# Recognition of SecB by a minibinder

The target is the protein-export chaperone SecB from Gammaproteobacteria.

Target sequence: MSEEKATYKYHPIQLRDVKVLELFISANLGCTSAQDSDCDVESSEFGFYHTHSKYNEEAKSFIVKVAAVVGREDREEEPTTEFDLRVELLGVFEVDEEKFPMEHIEAFASKNAPLIMYPYLREQVYSLTTRAGFDSTVLPLFEVPAFKLKK

Starting binder sequence: SRYLFRRAARVMRKQGEVLQVYAKPIMGNYSYNVLYRDKKSGRPMRMGIIAKDDDRFIEMLRQEQ

Co-folded model of the target and the binder:
């Protein structure tokens, strides 16, 4: 057996639930294939957005909304991609205040929590694009402070 | 609502033209979305805010400016 059981301490902030707020994909069949077209998703047309609630001191929790967007936000414009896509997810985070330094809660909610949610967006985008009959789309990795290139 | 739209448009006047504002209840809060045409890029964009009510939403929207 080359596998071993990993054991880790749990983080004082836990993701307790993930809810779908919106799953939307709409084809733009007037565009050519990704191989021959300016409708390629590889462009800078991918949007990643996030926001969070104020920390709820009574519930010891906060909520994060994340969204992935491809294509038009305004459907009255001419399409520039093979599809328009919007995925919105909601994450519920619970905090152990005895173990987490609460002066950092806003930074965690604004920076860390969206990145924790991001793989869920990636999965939904992959599933939606595949089900709609397009080449499967895997959302890119982001460069975060820990992975920034020196200089 | 029409009142919320006008308030959001006023707050965002330097960033762009507000096209739509809508809200969805989520677990004791509301998920607000503002669709706007960004002056800098000329493109439609969206901003999301979670707030307990319209007044808090507008306050948070102002802070984003």

All structures and binding effects described here are predicted by computation, and none has been measured.

## The binder's second helix and the target's loops

The first trial makes Arg56Glu in the binder's second helix, a variant predicted to be about as able to bind as the starting design. Arg56 has no steady partner, whereas the glutamate rests against target Lys54, though without forming a salt bridge. Elsewhere, binder Arg37 trades target Glu77 for Glu76, and a few packing contacts come and go. These changes may cancel out, and the starting design remains the current lead.

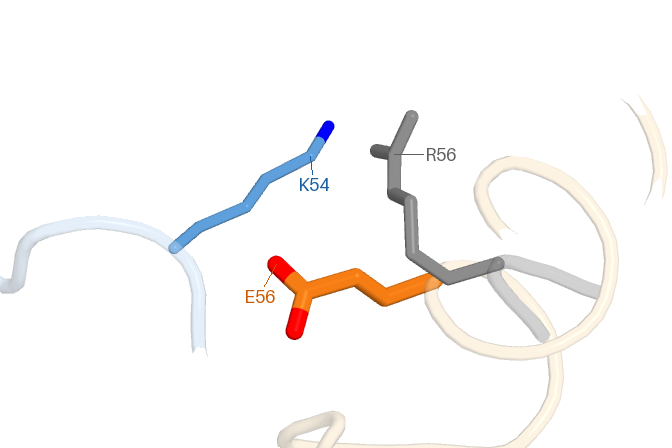
Arg56Glu beside target Lys54, with the old side chain in gray, the new one in orange and the target residue in blue. Dashes in these pictures mark polar contacts in a single prediction; the description keeps to bonds found in a majority of the models.

The second trial is Leu35Glu, in the binder's second strand, and the model says it weakens the interface. Leu35 lies against target Glu73, and with glutamate in its place the binder cannot be positioned reliably. Putting a negative charge beside an acidic loop is a plausible cause.

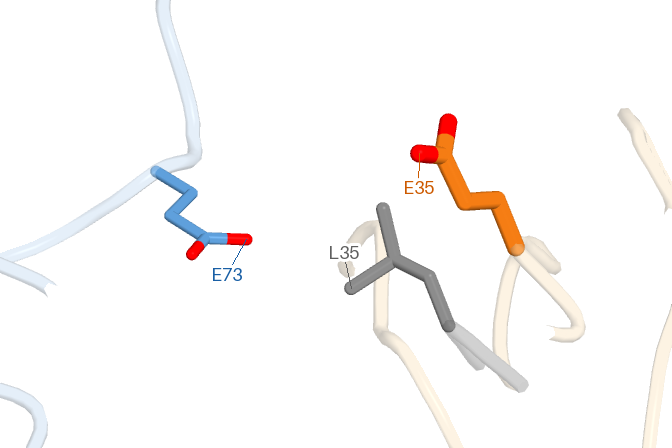
Leu35Glu and target Glu73.

Were the binder to take on Arg37Lys/Ile50His, the third trial, the expected result would be a loss of binding. Binder Arg37 forms salt bridges with target Asp74 and Glu77, while Ile50, in the third strand, nestles among target Thr51, His52, Ser53 and Ile63. The variant has no dependable bound structure. Lysine's shorter reach or histidine's polar ring could be responsible, but the trial does not separate them.

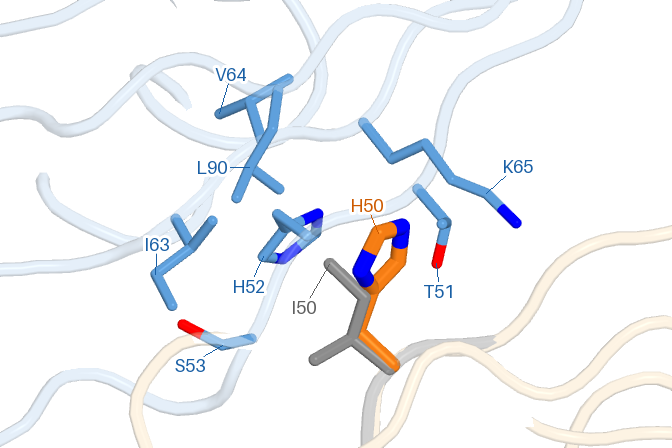
Ile50His laid onto the earlier design's pose, among target residues including Thr51, His52, Ser53 and Ile63.

The fourth trial, Arg43Lys in the binder's third strand, has a computed effect that is roughly neutral for binding. Neither side chain holds a steady contact with the target, and the charge is preserved. The substitution is not carried forward.

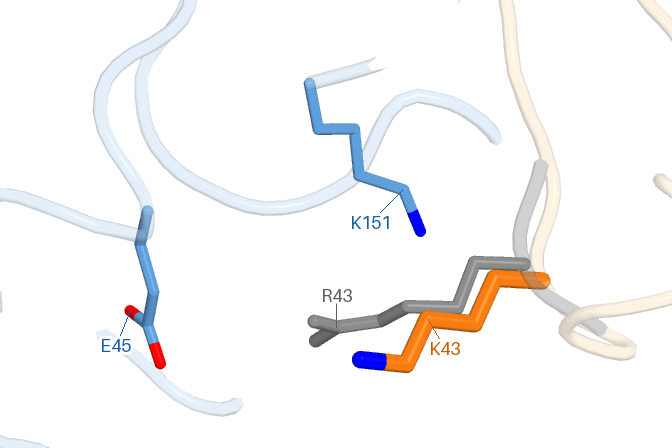
Arg43Lys with target Glu45 and Lys151.

## The binder's strands and second helix

In the fifth trial, Ile49Asp gives a binder predicted to be looser than the current lead. Ile49, in the third strand, only grazes target Thr51, so its contacts do little to explain why the variant cannot be placed with confidence. Aspartate is poorly suited to β-strands and may unsettle the stretch that presents binder Ile50.

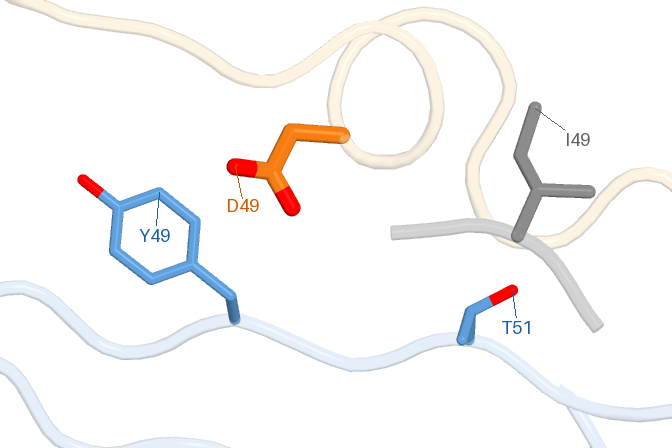
Ile49Asp laid onto the earlier design's pose, with target Tyr49 and Thr51.

The Lys24Ser/Arg46Ala variant of the sixth trial is expected to leave the binder less able to bind. Lys24, in the first strand, donates a hydrogen bond to the backbone of target Leu21. Arg46, in the third, lies along target Glu73 and Arg86 and pairs its charge with the former. The short replacements probably reach none of these partners, and no reliable pose emerges. Either substitution could account for the loss.

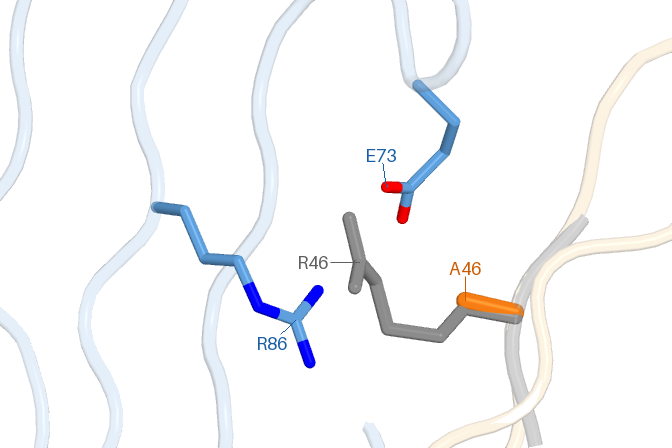
Arg46Ala laid onto the earlier design's pose, with target Glu73 and Arg86.

The seventh trial is Pro44Val/Met60Lys, and the model says it greatly strengthens the interface. Pro44, in the binder's third strand, touches target Asp74 and Glu77. Valine sits against Glu73 and Asp74 and makes a backbone hydrogen bond to Glu77, perhaps because it has the amide hydrogen that proline lacks. In the second helix, the previously unengaged position 60 now hydrogen-bonds to the backbone of target His52.

Nearby, binder Arg43 takes over the salt bridge to target Glu77 from Arg37, binder Arg46 gains one to target Glu22, and the backbone of binder Ile50 bonds to target Thr51. Neither substitution can be credited alone, and both enter the current lead.

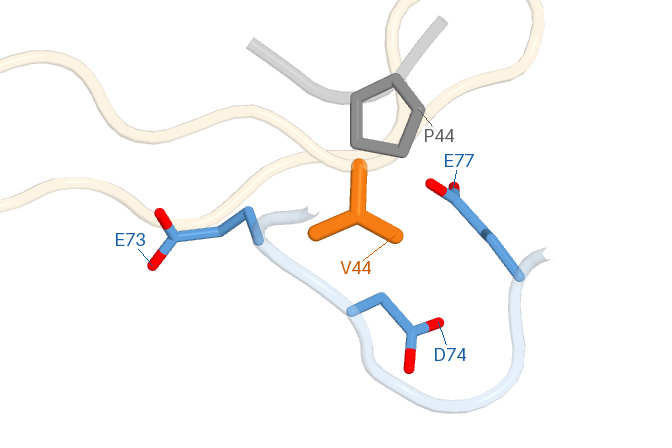
Pro44Val with target Glu73, Asp74 and Glu77.

The eighth trial returns to Arg56Glu. Were the current lead to take it on, the predicted result would be a large improvement in binding. Arg56 still has no steady partner, but this time the glutamate forms a salt bridge with target Lys54 as well as resting against it. Binder Arg37 regains target Glu77, while binder Asn33 loses its hydrogen bond to target Lys65.

The same substitution makes little difference in the first trial, so its value appears to depend on Pro44Val/Met60Lys. One reading is that binder Lys60 holds the helix where the opposite charges can meet. Arg56Glu joins the current lead.

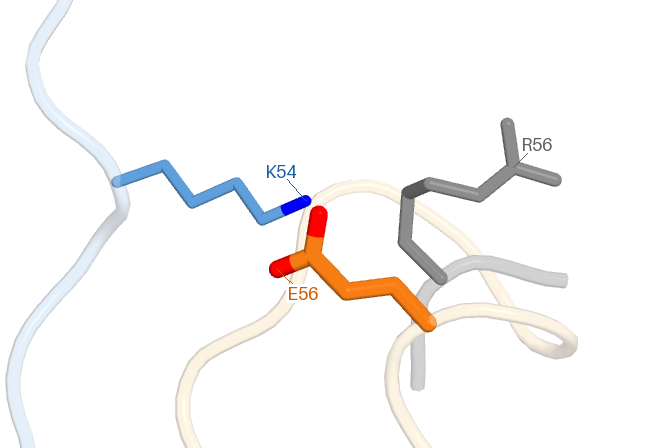
Arg56Glu and target Lys54.

## Binder Arg46 and the target's hydrophobic patch

The ninth trial, Arg46Phe/Lys60Glu, has a computed effect that is strongly unfavorable for binding. In the current lead, Arg46 forms salt bridges with target Glu22, Glu73 and Glu88, which phenylalanine exchanges for contact with target Tyr49. Glu60 gives up the bond to target His52 and merely brushes Lys54. Binder Arg43 and Val44 also lose their hold on target Glu77. Both substitutions remove polar contacts, and their shares of the cost are unknown.

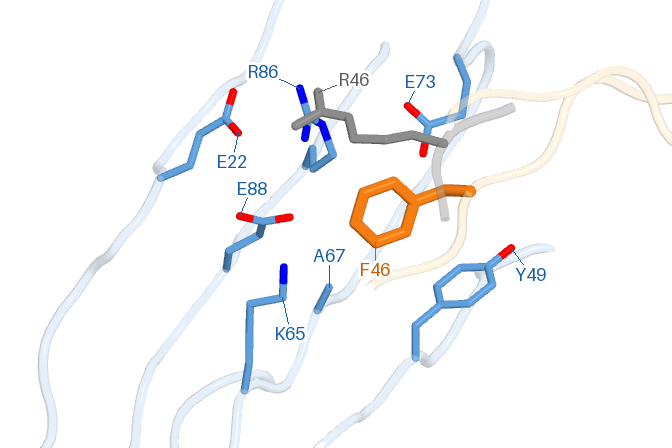
Arg46Phe among target residues including Glu22, Tyr49, Glu73, Arg86 and Glu88.

With Ile26Val/Arg46Lys, the tenth trial, the binder is modelled as looser than the current lead. Ile26, in the first strand, spans a hydrophobic patch of target Leu21, Ile63 and Leu90, of which valine reaches only Ile63. Lys46 stays beside target Glu73 and the like-charged Arg86 but makes none of arginine's salt bridges. Positive charge alone seems unable to reproduce those contacts, although the thinner packing at position 26 may also explain the outcome.

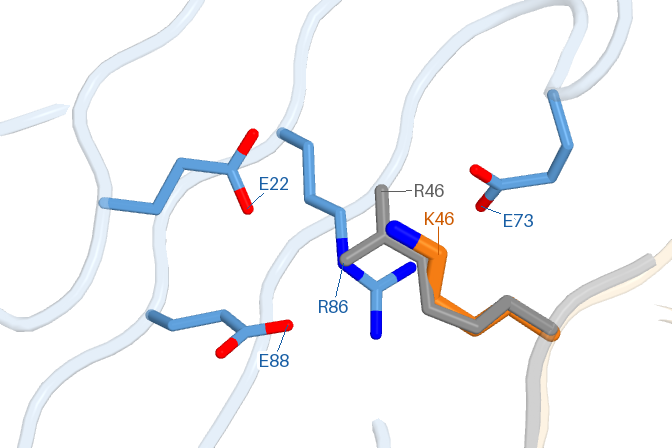
Arg46Lys with target Glu22, Glu73, Arg86 and Glu88.

The Ile26Trp variant of the eleventh trial is predicted to leave the binder far less able to bind. Tryptophan keeps target Leu21 and Leu90 and adds Lys19 and Val92, but loses Ile63. The contacts alone do not explain so large a penalty. The bulky ring may spread across the patch without seating as closely as isoleucine.

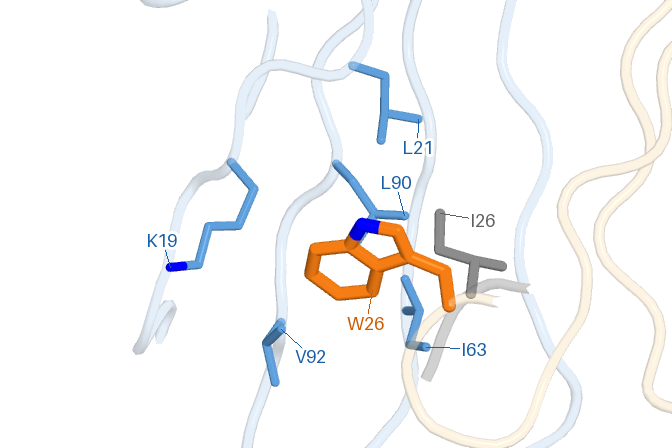
Ile26Trp with target Lys19, Leu21, Ile63, Leu90 and Val92.

The twelfth trial is Met27Trp/Asp38Thr, which the model says sharply weakens the interface. Met27, in a binder loop, touches target Val92, and tryptophan extends to Lys19, Ile63 and Leu90 as well. Meanwhile binder Ile26 loses target Leu21, Arg43 its salt bridge to target Glu77, and Ile50 its backbone bond to target Thr51, as though the ring displaced the binder. Position 38, in the second strand, has no steady target contact in either form, but an effect on the binder's own fold cannot be excluded.

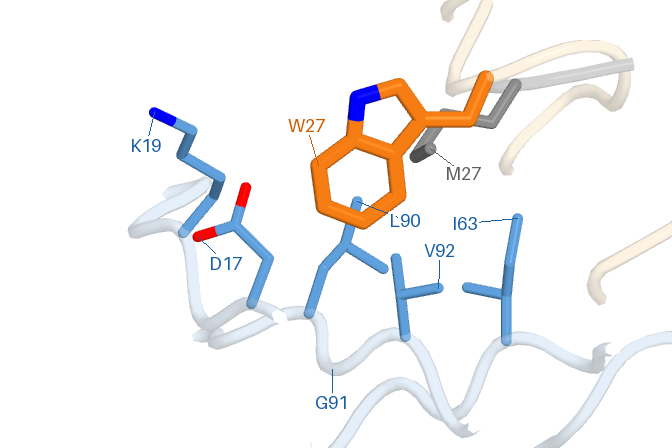
Met27Trp among target residues including Lys19, Ile63, Leu90 and Val92.

## Charged side chains of the target's loop and strands

Were the current lead to take on Leu35Glu, as in the thirteenth trial, the expected result would be a large loss of binding. Leucine leans on target Glu73, whereas glutamate finds no steady partner, and binder Val44 and Arg46 also stop packing against Glu73. Contacts gained elsewhere, including a salt bridge from binder Arg37 to target Asp74, do not compensate. As in the second trial, repulsion from the acidic loop is a likely cause.

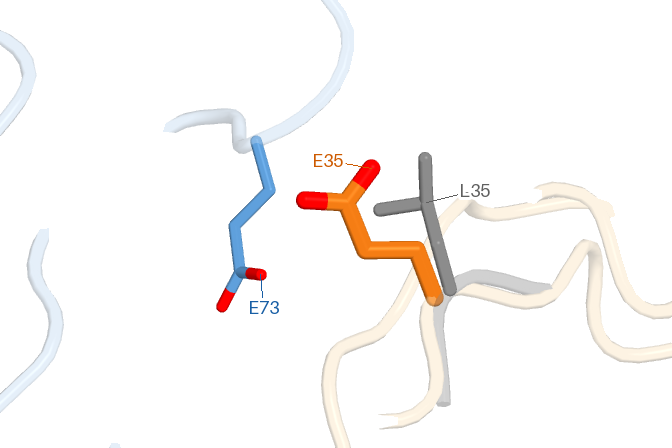
Leu35Glu beside target Glu73.

The fourteenth trial, Arg46Trp, is computed to be strongly unfavorable for binding. Tryptophan keeps contact with target Arg86 but cannot form salt bridges with the surrounding glutamates, and binder Arg43 and Val44 lose their bonds to target Glu77. Because this substitution is made alone, it ties the loss to position 46 and suggests that bulk cannot stand in for charge pairing.

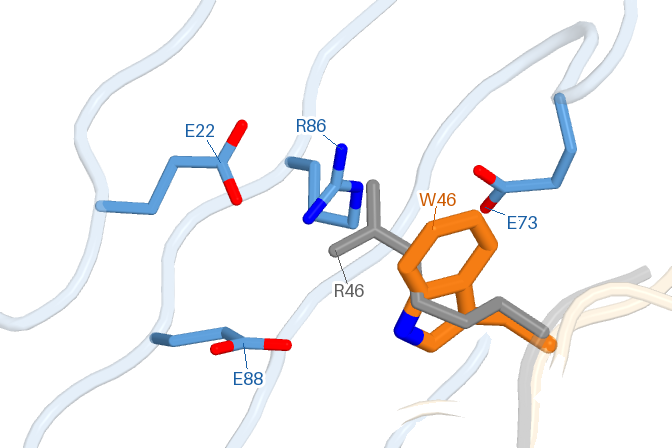
Arg46Trp with target Glu22, Glu73, Arg86 and Glu88.

In the fifteenth trial, Arg46Glu gives a binder predicted to be far looser than the current lead, with no trustworthy bound arrangement. A glutamate might seem a good partner for target Arg86, but it would also face target Glu22, Glu73 and Glu88. The acidic character of the site appears to dominate.

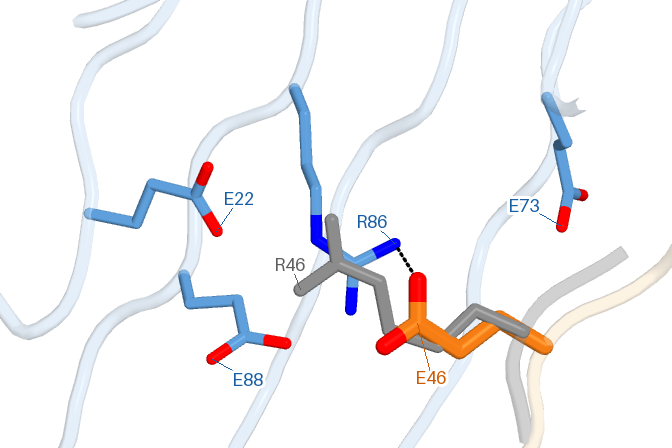
Arg46Glu laid onto the earlier design's pose, with target Glu22, Glu73, Arg86 and Glu88.

The Ser31Asp variant of the sixteenth trial is expected to leave the binder better able to bind. Ser31, in the second strand, hydrogen-bonds to target Lys65, and aspartate both lies against that lysine and forms a salt bridge with it. Binder Met27 also gains contact with target Ile63. The new charge sits close to target Glu88, which loses its salt bridge to binder Arg46, but the gains apparently outweigh this cost. Ser31Asp is carried forward.

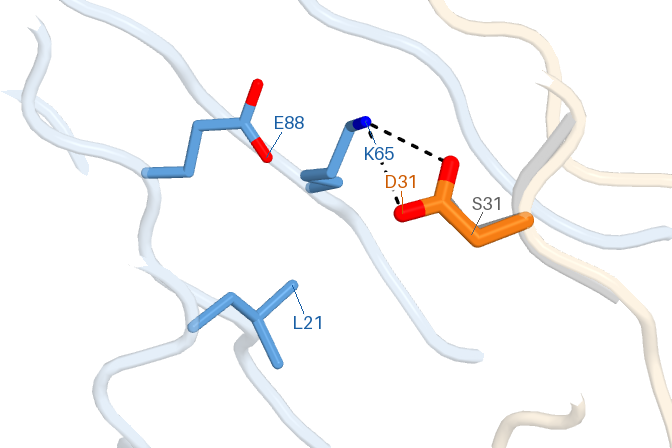
Ser31Asp with target Leu21, Lys65 and Glu88.

## The interface as a whole

The best design overall carries Ser31Asp/Pro44Val/Arg56Glu/Met60Lys. It is predicted to bind far better than the starting design, and its interface is modelled with confidence.

Final binder sequence: SRYLFRRAARVMRKQGEVLQVYAKPIMGNYDYNVLYRDKKSGRVMRMGIIAKDDDEFIEKLRQEQ

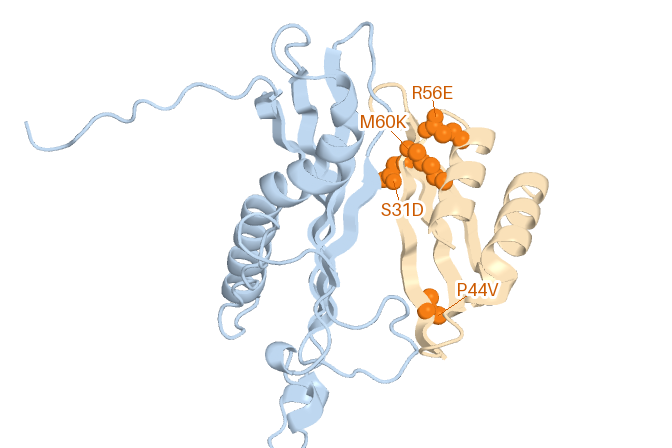
The final complex, with the target in pale blue, the binder in pale orange and the side chains that differ from the start as orange spheres.

The predictions favor medium-sized aliphatic side chains against the strands of SecB. Binder Ile26 and Met27 cover target Leu21, Ile63, Leu90 and Val92, while binder Ile50 lies along target Thr51 to Ser53 and adds a backbone hydrogen bond. At the target's acidic loop, they favor a nonpolar Leu35 on the binder, with Arg37 and Arg43 supplying positive charge to target Glu77. Binder position 46 is best left as arginine, bridging target Glu22 and Glu73, since every variant that replaces it fares worse.

Binder Val44 and Lys60 are favored as a pair, each adding a hydrogen bond that involves a backbone. Acidic side chains are favored where they can form salt bridges with target lysines: binder Asp31 with Lys65 and, once that pair is present, binder Glu56 with Lys54.

The predictions argue against acidic side chains at binder positions 35, 46 and 49, and against tryptophan at 26, 46 and possibly 27, even where the larger side chain touches more of the target.